# Nanobody design review: Yersinia pestis cytochrome b562

The target was probable soluble cytochrome b562 2 from Yersinia pestis.

Target sequence: ASVADDMETIAEHYGKVLKADSTAVIKQDLQAMRVAAVDAQKGIPTKLKSKVEDSPEMKDFRHGMDVLIGEIDGALALADQGKLDEAKQAAQDFKDTRNTYHKKYR

Starting nanobody (VHH), numbered sequentially along the chain: QVQLQESGGGLVQPGGSLRLSCAASGFTFSRAVMYWVRQAPGEGREWVSVITHIGLKTYYADSVKGRFTIARDNVKNTLYLLMDSLKSDDTAVYYCAALEVDDETGGQRTHWGQGTQVTVSS

Predicted complex (target, then binder):
Amino acid sequence: ASVADDMETIAEHYGKVLKADSTAVIKQDLQAMRVAAVDAQKGIPTKLKSKVEDSPEMKDFRHGMDVLIGEIDGALALADQGKLDEAKQAAQDFKDTRNTYHKKYR
Amino acid sequence: QVQLQESGGGLVQPGGSLRLSCAASGFTFSRAVMYWVRQAPGEGREWVSVITHIGLKTYYADSVKGRFTIARDNVKNTLYLLMDSLKSDDTAVYYCAALEVDDETGGQRTHWGQGTQVTVSS
């Protein structure tokens, strides 16, 4: 999928994370977000199509996706411990991280 | 074979400090979310702290915020928990845990250590 498509998938599932009513449900949406983030990391954002693969901008984009993946995994660990509300609270970090990098490279 | 081996537990007076270590092998430590869980006598398991693999994002249970610090060393494949200002309520077996998540499917596997006893008593 394109980076743009992956970002839409992330946003869709993020909304479901915030509304989840069980750890099983929140885990499913976090999993979908993570798969999309890993896929996005393999791609090239539209604004960066003219850049070489190892440019500073591409490295920063890939780093931003690593940060997001790590935050999703932090929420997954909390959900794994049965801590639904704590997982949702951790999810607030995804919003800021995604918005930062999406704004930068949109 | 995945192994997580905790150490550094022991008996300490209230107000004291301990540093727990967890040596990891058999998986890619630097790609796993690491965390500590504790279990006091006669109680269920309680999460203590989580550290992400990148970005150094940390989360703490309210009961330990400001007193405990989680850290990781991805070169030595070791997780740490620095415990300051210990209270009797911190008495528990402390377990190291690792969460691996599959990049293709998002499937999760959790690995557990055997635990190390921390006892806070005067």

All structures and outcomes here came from computed predictions of the interface, not from measurements of binding.

## CDR2 beside target Asp66 and Val67

The first trial swapped binder Ile54 to Val, and the design ranked slightly higher. Both side chains rested against target Asp66 and Val67. Valine keeps the branched, nonpolar character of isoleucine with one carbon fewer, so it may have fitted this helix surface a little more easily, although the contacts showed no clear cause. The Val54 design became the incumbent.

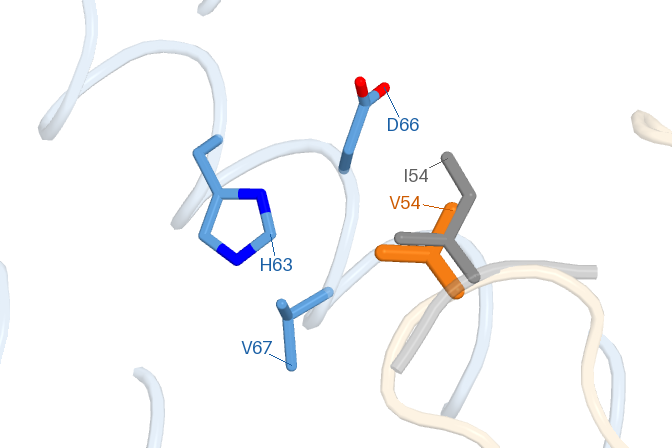
Binder Ile54 to Val, with the old side chain in gray, the new one in orange, and target His63, Asp66 and Val67 in blue. The close-ups each come from a single predicted structure, whose polar contacts are dashed; the description keeps to bonds found in a majority of the models.

## CDR3 near target Gln31 and Arg34

Trial 2 changed binder Gly107 to Gln and left the ranking about the same. Like the glycine, the glutamine only grazed target Gln31, so its amide found no partner. Elsewhere, binder Trp112 gained contact with target Gln81 while binder Trp47 lost contact with Gln81 and Lys83. The swap was not kept.

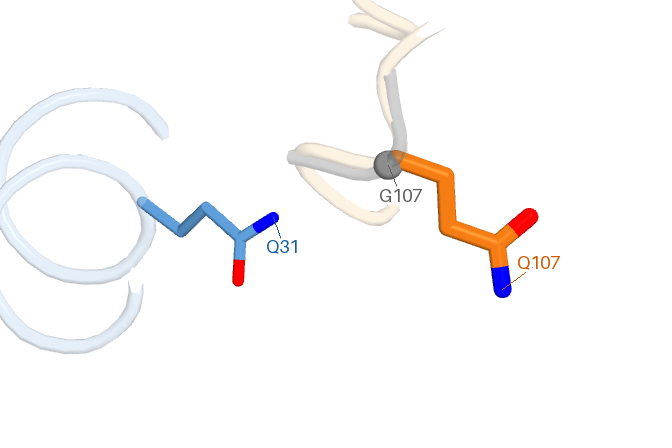
Binder Gly107 to Gln beside target Gln31.

Binder Asp102 to Ser, in trial 3, also came out level with the incumbent. The aspartate had made only marginal contact with target Arg34, whereas the serine formed a backbone hydrogen bond to it. That bond brought no net advantage, and removing the negative charge had no evident cost. Asp102 stayed.

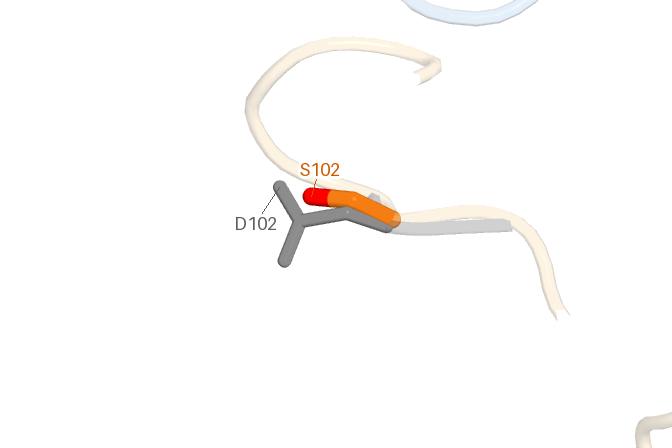
Binder Asp102 to Ser, with no target residue close enough to be drawn.

Trial 4 tried binder Asp102 to Tyr, with no appreciable change in predicted binding. The ring scarcely reached target Arg34, much like the aspartate. Since acidic, small polar and aromatic residues all fared alike, this side chain probably lay outside the working interface. The incumbent was unchanged.

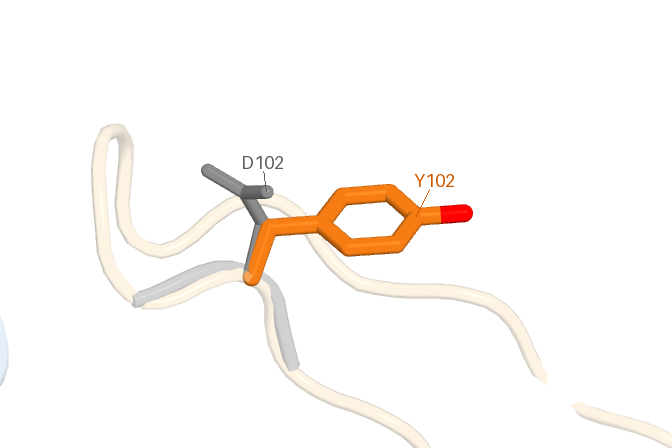
Binder Asp102 to Tyr, with no target residue near enough to appear.

## CDR2 against target Leu78, Ala90 and Asp93

Trial 5 combined binder Val50 to Thr with Tyr59 to His and was predicted to impair binding severely. In the incumbent, Val50 lay against target Leu78, while Tyr59 touched target Ala90 and hydrogen-bonded to Asp93. The variant could not be placed reliably on the target, so its new contacts were unknown.

Threonine would put a hydroxyl at a nonpolar contact, and the shorter histidine might not span the distance to Asp93. Either could have mattered, but the trial did not separate them. Both swaps were dropped.

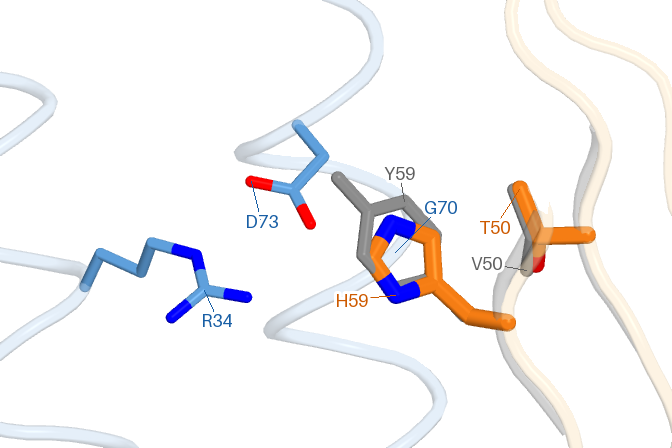
Binder Val50 to Thr and Tyr59 to His, with the old binder laid onto the new pose and target Arg34, Gly70 and Asp73 drawn.

## CDR3 between target Lys27 and Leu76

In trial 6, binder Gln108 to Thr was predicted to improve binding. Glutamine had hydrogen-bonded to target Lys27 and leaned on Leu76. Threonine preserved both interactions and also packed against Lys27, plausibly because it offers a hydroxyl and a methyl group close together. Farther away, binder His53 gained a hydrogen bond to target Asp73, so some of the benefit may have been indirect. Thr108 was carried forward.

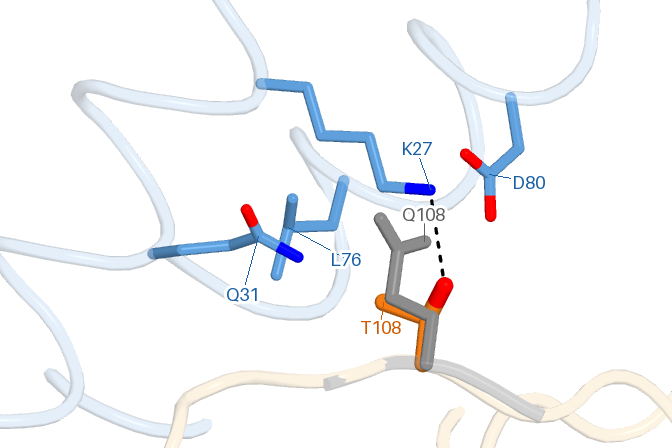
Binder Gln108 to Thr among target Lys27, Gln31, Leu76 and Asp80.

## Charged residues in CDR1 and CDR3

Trial 7 paired binder Arg31 to Lys with Glu104 to Tyr, and the design came out behind in the prediction. Arg31 had formed a salt bridge with target Asp66 while sitting near the like charge of target Arg34. Lysine kept the bridge without that close approach. Glu104 had formed a salt bridge with target Lys42, whereas tyrosine only brushed Lys42 and Val35.

Losing that charge pair was a plausible cause, but neither swap was tested alone, and the hydrogen bonds from binder Tyr35 to target Gln81 and from binder His53 to target Asp73 also disappeared. The incumbent stood.

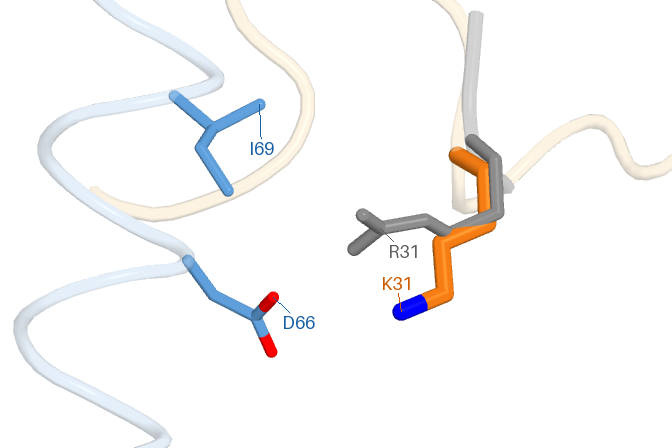
Binder Arg31 to Lys near target Asp66 and Ile69.

## CDR2 and CDR1 along the helix from target Gly70 to Leu78

Binder Thr52 to Phe and Gly55 to Ser, made together in trial 8, were predicted to boost binding. Thr52 had sat against target Gly70, and the phenylalanine lay over Glu71 and Gly74 instead. A glycine leaves an exposed patch of helix backbone that a flat ring can cover. Binder Gly55 had hardly touched target Val67, whereas serine hydrogen-bonded to Glu71.

Nearby, binder Val33 gained contact with target Ala77, although binder Arg31 lost its salt bridge to target Asp66. This trial alone could not divide the credit between the swaps. Both entered the incumbent.

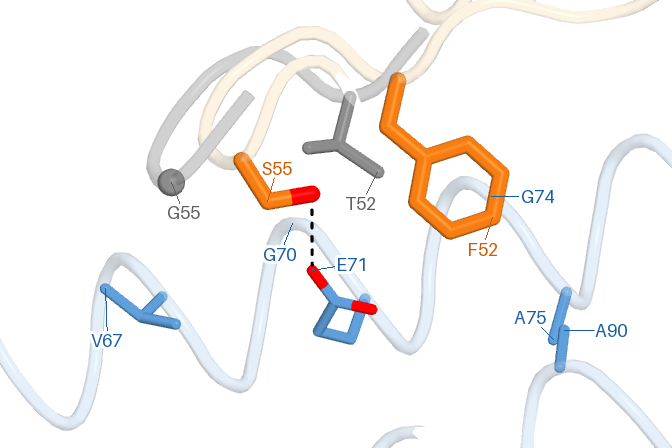
Binder Thr52 to Phe and Gly55 to Ser with target Val67, Gly70, Glu71, Gly74, Ala75 and Ala90.

Trial 9, binder Val50 to Leu, ranked lower. Valine had contacted target Leu78, and leucine reached Ala77 as well. However, binder Tyr35 lost its own contact with Ala77, and binder Thr108 lost its interactions with target Leu76 and Asp80. The larger side chain may have gained its reach by displacing other parts of the binder. Val50 was retained.

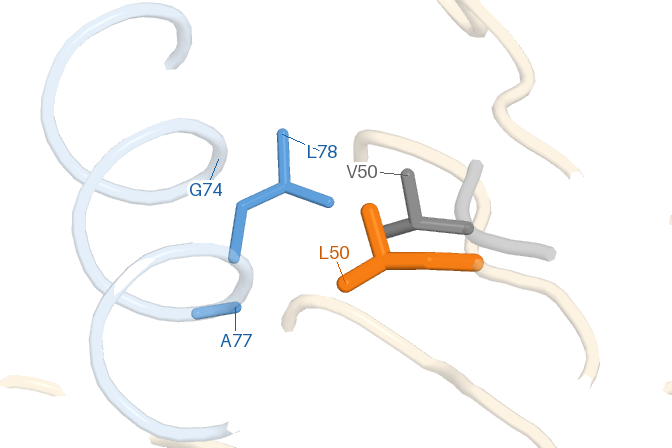
Binder Val50 to Leu beside target Gly74, Ala77 and Leu78.

Trial 10 made the binder swaps Val33 to Ala and Phe52 to Thr and finished about even with the incumbent. Val33, in CDR1, had covered target Asp73, Gly74 and Ala77, while alanine reached only Asp73. Threonine at position 52 returned to target Gly70, and binder Arg31 regained its salt bridge with target Asp66.

With Ser55 present, the phenylalanine therefore seemed dispensable, though the two swaps could have offset each other. Neither was adopted.

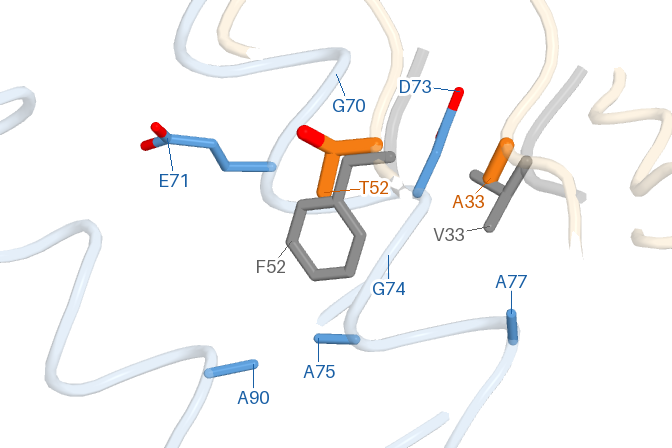
Binder Val33 to Ala and Phe52 to Thr with target residues including Gly70, Glu71, Asp73, Gly74 and Ala77.

## CDR3 around target Leu76 and Asp80

Predicted binding held steady in trial 11, which is to say that binder Leu99 to His ranked alongside the incumbent. Histidine maintained the leucine's contacts with target Leu76 and Ala77 and added packing and a hydrogen bond at Asp80. Meanwhile, binder Tyr35 lost contact with target Ala77, and binder His53 with target Gly70 and Asp73. Those losses, or the cost of removing water from a polar ring, may have cancelled the new bond. Leu99 stayed.

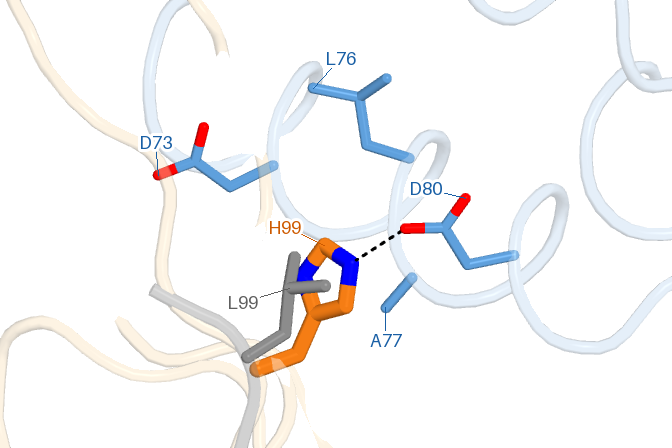
Binder Leu99 to His among target Asp73, Leu76, Ala77 and Asp80.

Trial 12 swapped binder Thr108 to Tyr and ranked about the same. In this incumbent, threonine touched target Leu76 and hydrogen-bonded to Asp80. Tyrosine gave up Leu76 but packed against and hydrogen-bonded to both Lys27 and Asp80. The position evidently accepted hydroxyl-bearing side chains of very different sizes, so small size alone was unlikely to explain threonine's earlier advantage. Thr108 remained.

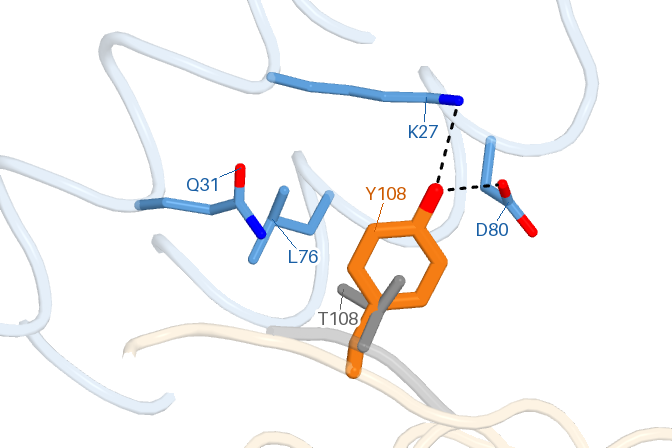
Binder Thr108 to Tyr with target Lys27, Gln31, Leu76 and Asp80.

## Polar contacts at target Arg34 and Glu71

In trial 13, binder Asp103 to Ile was predicted to diminish binding. This CDR3 aspartate had formed a salt bridge with target Arg34 and rested on Val38. Isoleucine kept only the Val38 contact, and binder Thr108 also lost its hold on target Leu76 and Asp80. Nonpolar packing apparently could not replace the charge pair, in contrast to neighbouring Asp102, whose charge had been expendable. The swap was discarded.

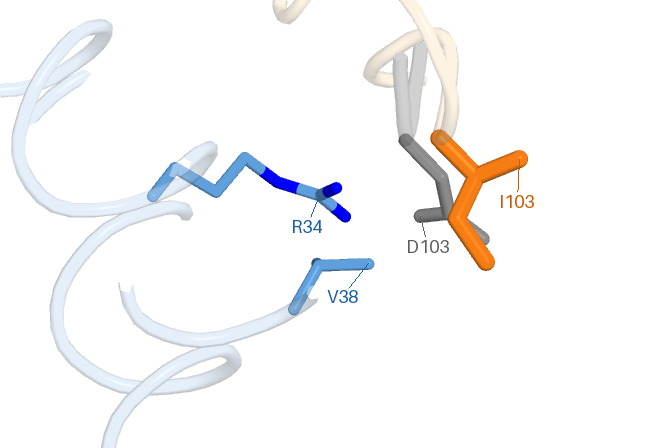
Binder Asp103 to Ile beside target Arg34 and Val38.

Trial 14 reverted binder Ser55 to Gly and came out behind in the prediction. The hydrogen bond to target Glu71 vanished, glycine made no consistent contact, and binder Lys57 stopped packing against Glu71. Because Phe52 was still present, this trial isolated a contribution from the serine, probably through its hydrogen bond and perhaps also through a less flexible CDR2. Ser55 was kept.

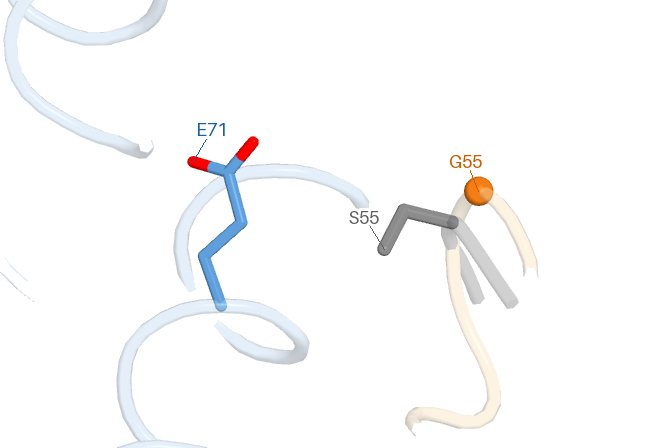
Binder Ser55 to Gly next to target Glu71.

## CDR3 beside target Gln31 and Val35

With binder Gly106 to Tyr, trial 15 ranked lower. The backbone hydrogen bond to target Gln31 survived, and the ring added contact with Val35. In the same loop, however, binder Val101 lost contact with target Leu76, and binder Asp103 with target Val38. Glycine may have allowed a loop shape that the bulky residue disturbed. The incumbent kept Gly106.

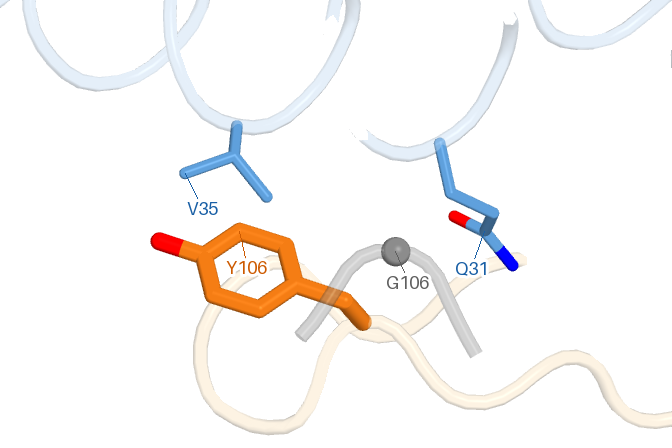
Binder Gly106 to Tyr with target Gln31 and Val35.

## Nonpolar contacts from target Asp73 to Leu78

Binder Val50 to Met, in trial 16, was predicted to impair binding. Like leucine, methionine extended the contact from target Leu78 to Ala77, and binder Tyr35 again lost Ala77. Binder Val33 also lost contact with target Gly74, and binder Phe52 with target Glu71. The repeated pattern suggested that there was little room for anything larger than valine, even a flexible chain. Val50 stayed.

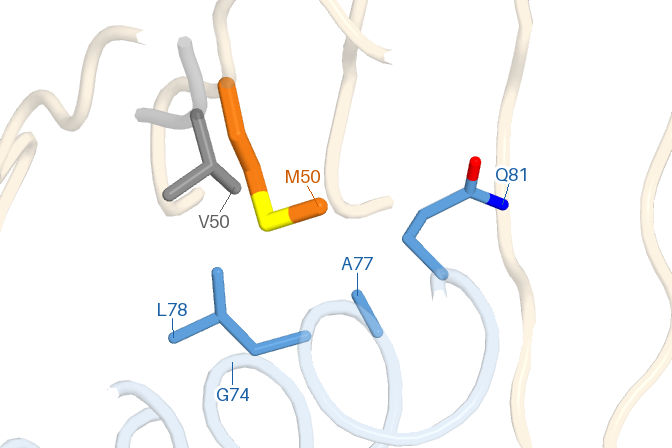
Binder Val50 to Met among target Gly74, Ala77, Leu78 and Gln81.

Trial 17 combined binder Val33 to Asp with Val101 to Tyr and ranked far lower. Val33 had lain against target Asp73, Gly74 and Ala77, and Val101 against target Arg34, Asp73 and Leu76. The variant was modelled in a different pose, with Asp33 forming a salt bridge to target Lys104 and Tyr101 resting on the same lysine.

In the original pose, the aspartate would have faced the like charge of Asp73, and the tyrosine might have been too bulky. Their separate effects were unknown, and neither swap was kept.

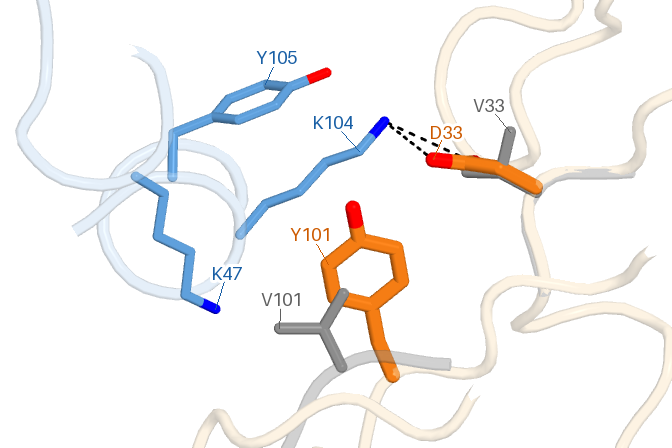
Binder Val33 to Asp and Val101 to Tyr, with the old binder laid onto the new pose and target Lys47, Lys104 and Tyr105 drawn.

## The whole interface

The best design was the incumbent established in trial 8, carrying Ile54 to Val, Gln108 to Thr, Thr52 to Phe and Gly55 to Ser. It ranked far higher than the starting nanobody, and its interface was predicted with confidence.

Final sequence: QVQLQESGGGLVQPGGSLRLSCAASGFTFSRAVMYWVRQAPGEGREWVSVIFHVSLKTYYADSVKGRFTIARDNVKNTLYLLMDSLKSDDTAVYYCAALEVDDETGGTRTHWGQGTQVTVSS

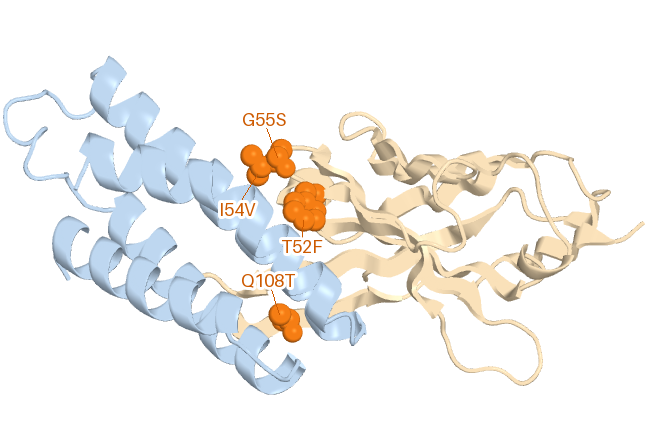
The whole final complex, with the target in pale blue, the binder in pale orange and the side chains that differ from the start as orange spheres.

The predictions favored a binder that laid compact nonpolar side chains along the target helix from Val67 to Leu78, as binder Val33, Val50, Val54 and Val101 did. Aromatic residues bordered this patch, with binder Tyr35 hydrogen-bonding to target Gln81, Trp47 resting on target Leu78, and Tyr59 hydrogen-bonding to target Asp93, though none of them was swapped alone.

Among the polar contacts, the predictions most clearly favored a small hydrogen-bond donor at binder position 55 for target Glu71 and an acidic residue at binder position 103 for target Arg34. Binder position 108 did best with threonine or tyrosine near target Lys27 and Asp80, and position 106 did better with glycine than with tyrosine. Binder positions 99, 102 and 107 tolerated the swaps tried without benefiting.

The changes to avoid, on these predictions, were enlarging Val50, removing the Ser55 hydroxyl or the Asp103 charge, and adding bulk at Gly106. Paired swaps also cautioned against changing Arg31 with Glu104 and, much more strongly, against Val50 to Thr with Tyr59 to His or Val33 to Asp with Val101 to Tyr. An added contact was of little predicted value when it came at the expense of packing elsewhere.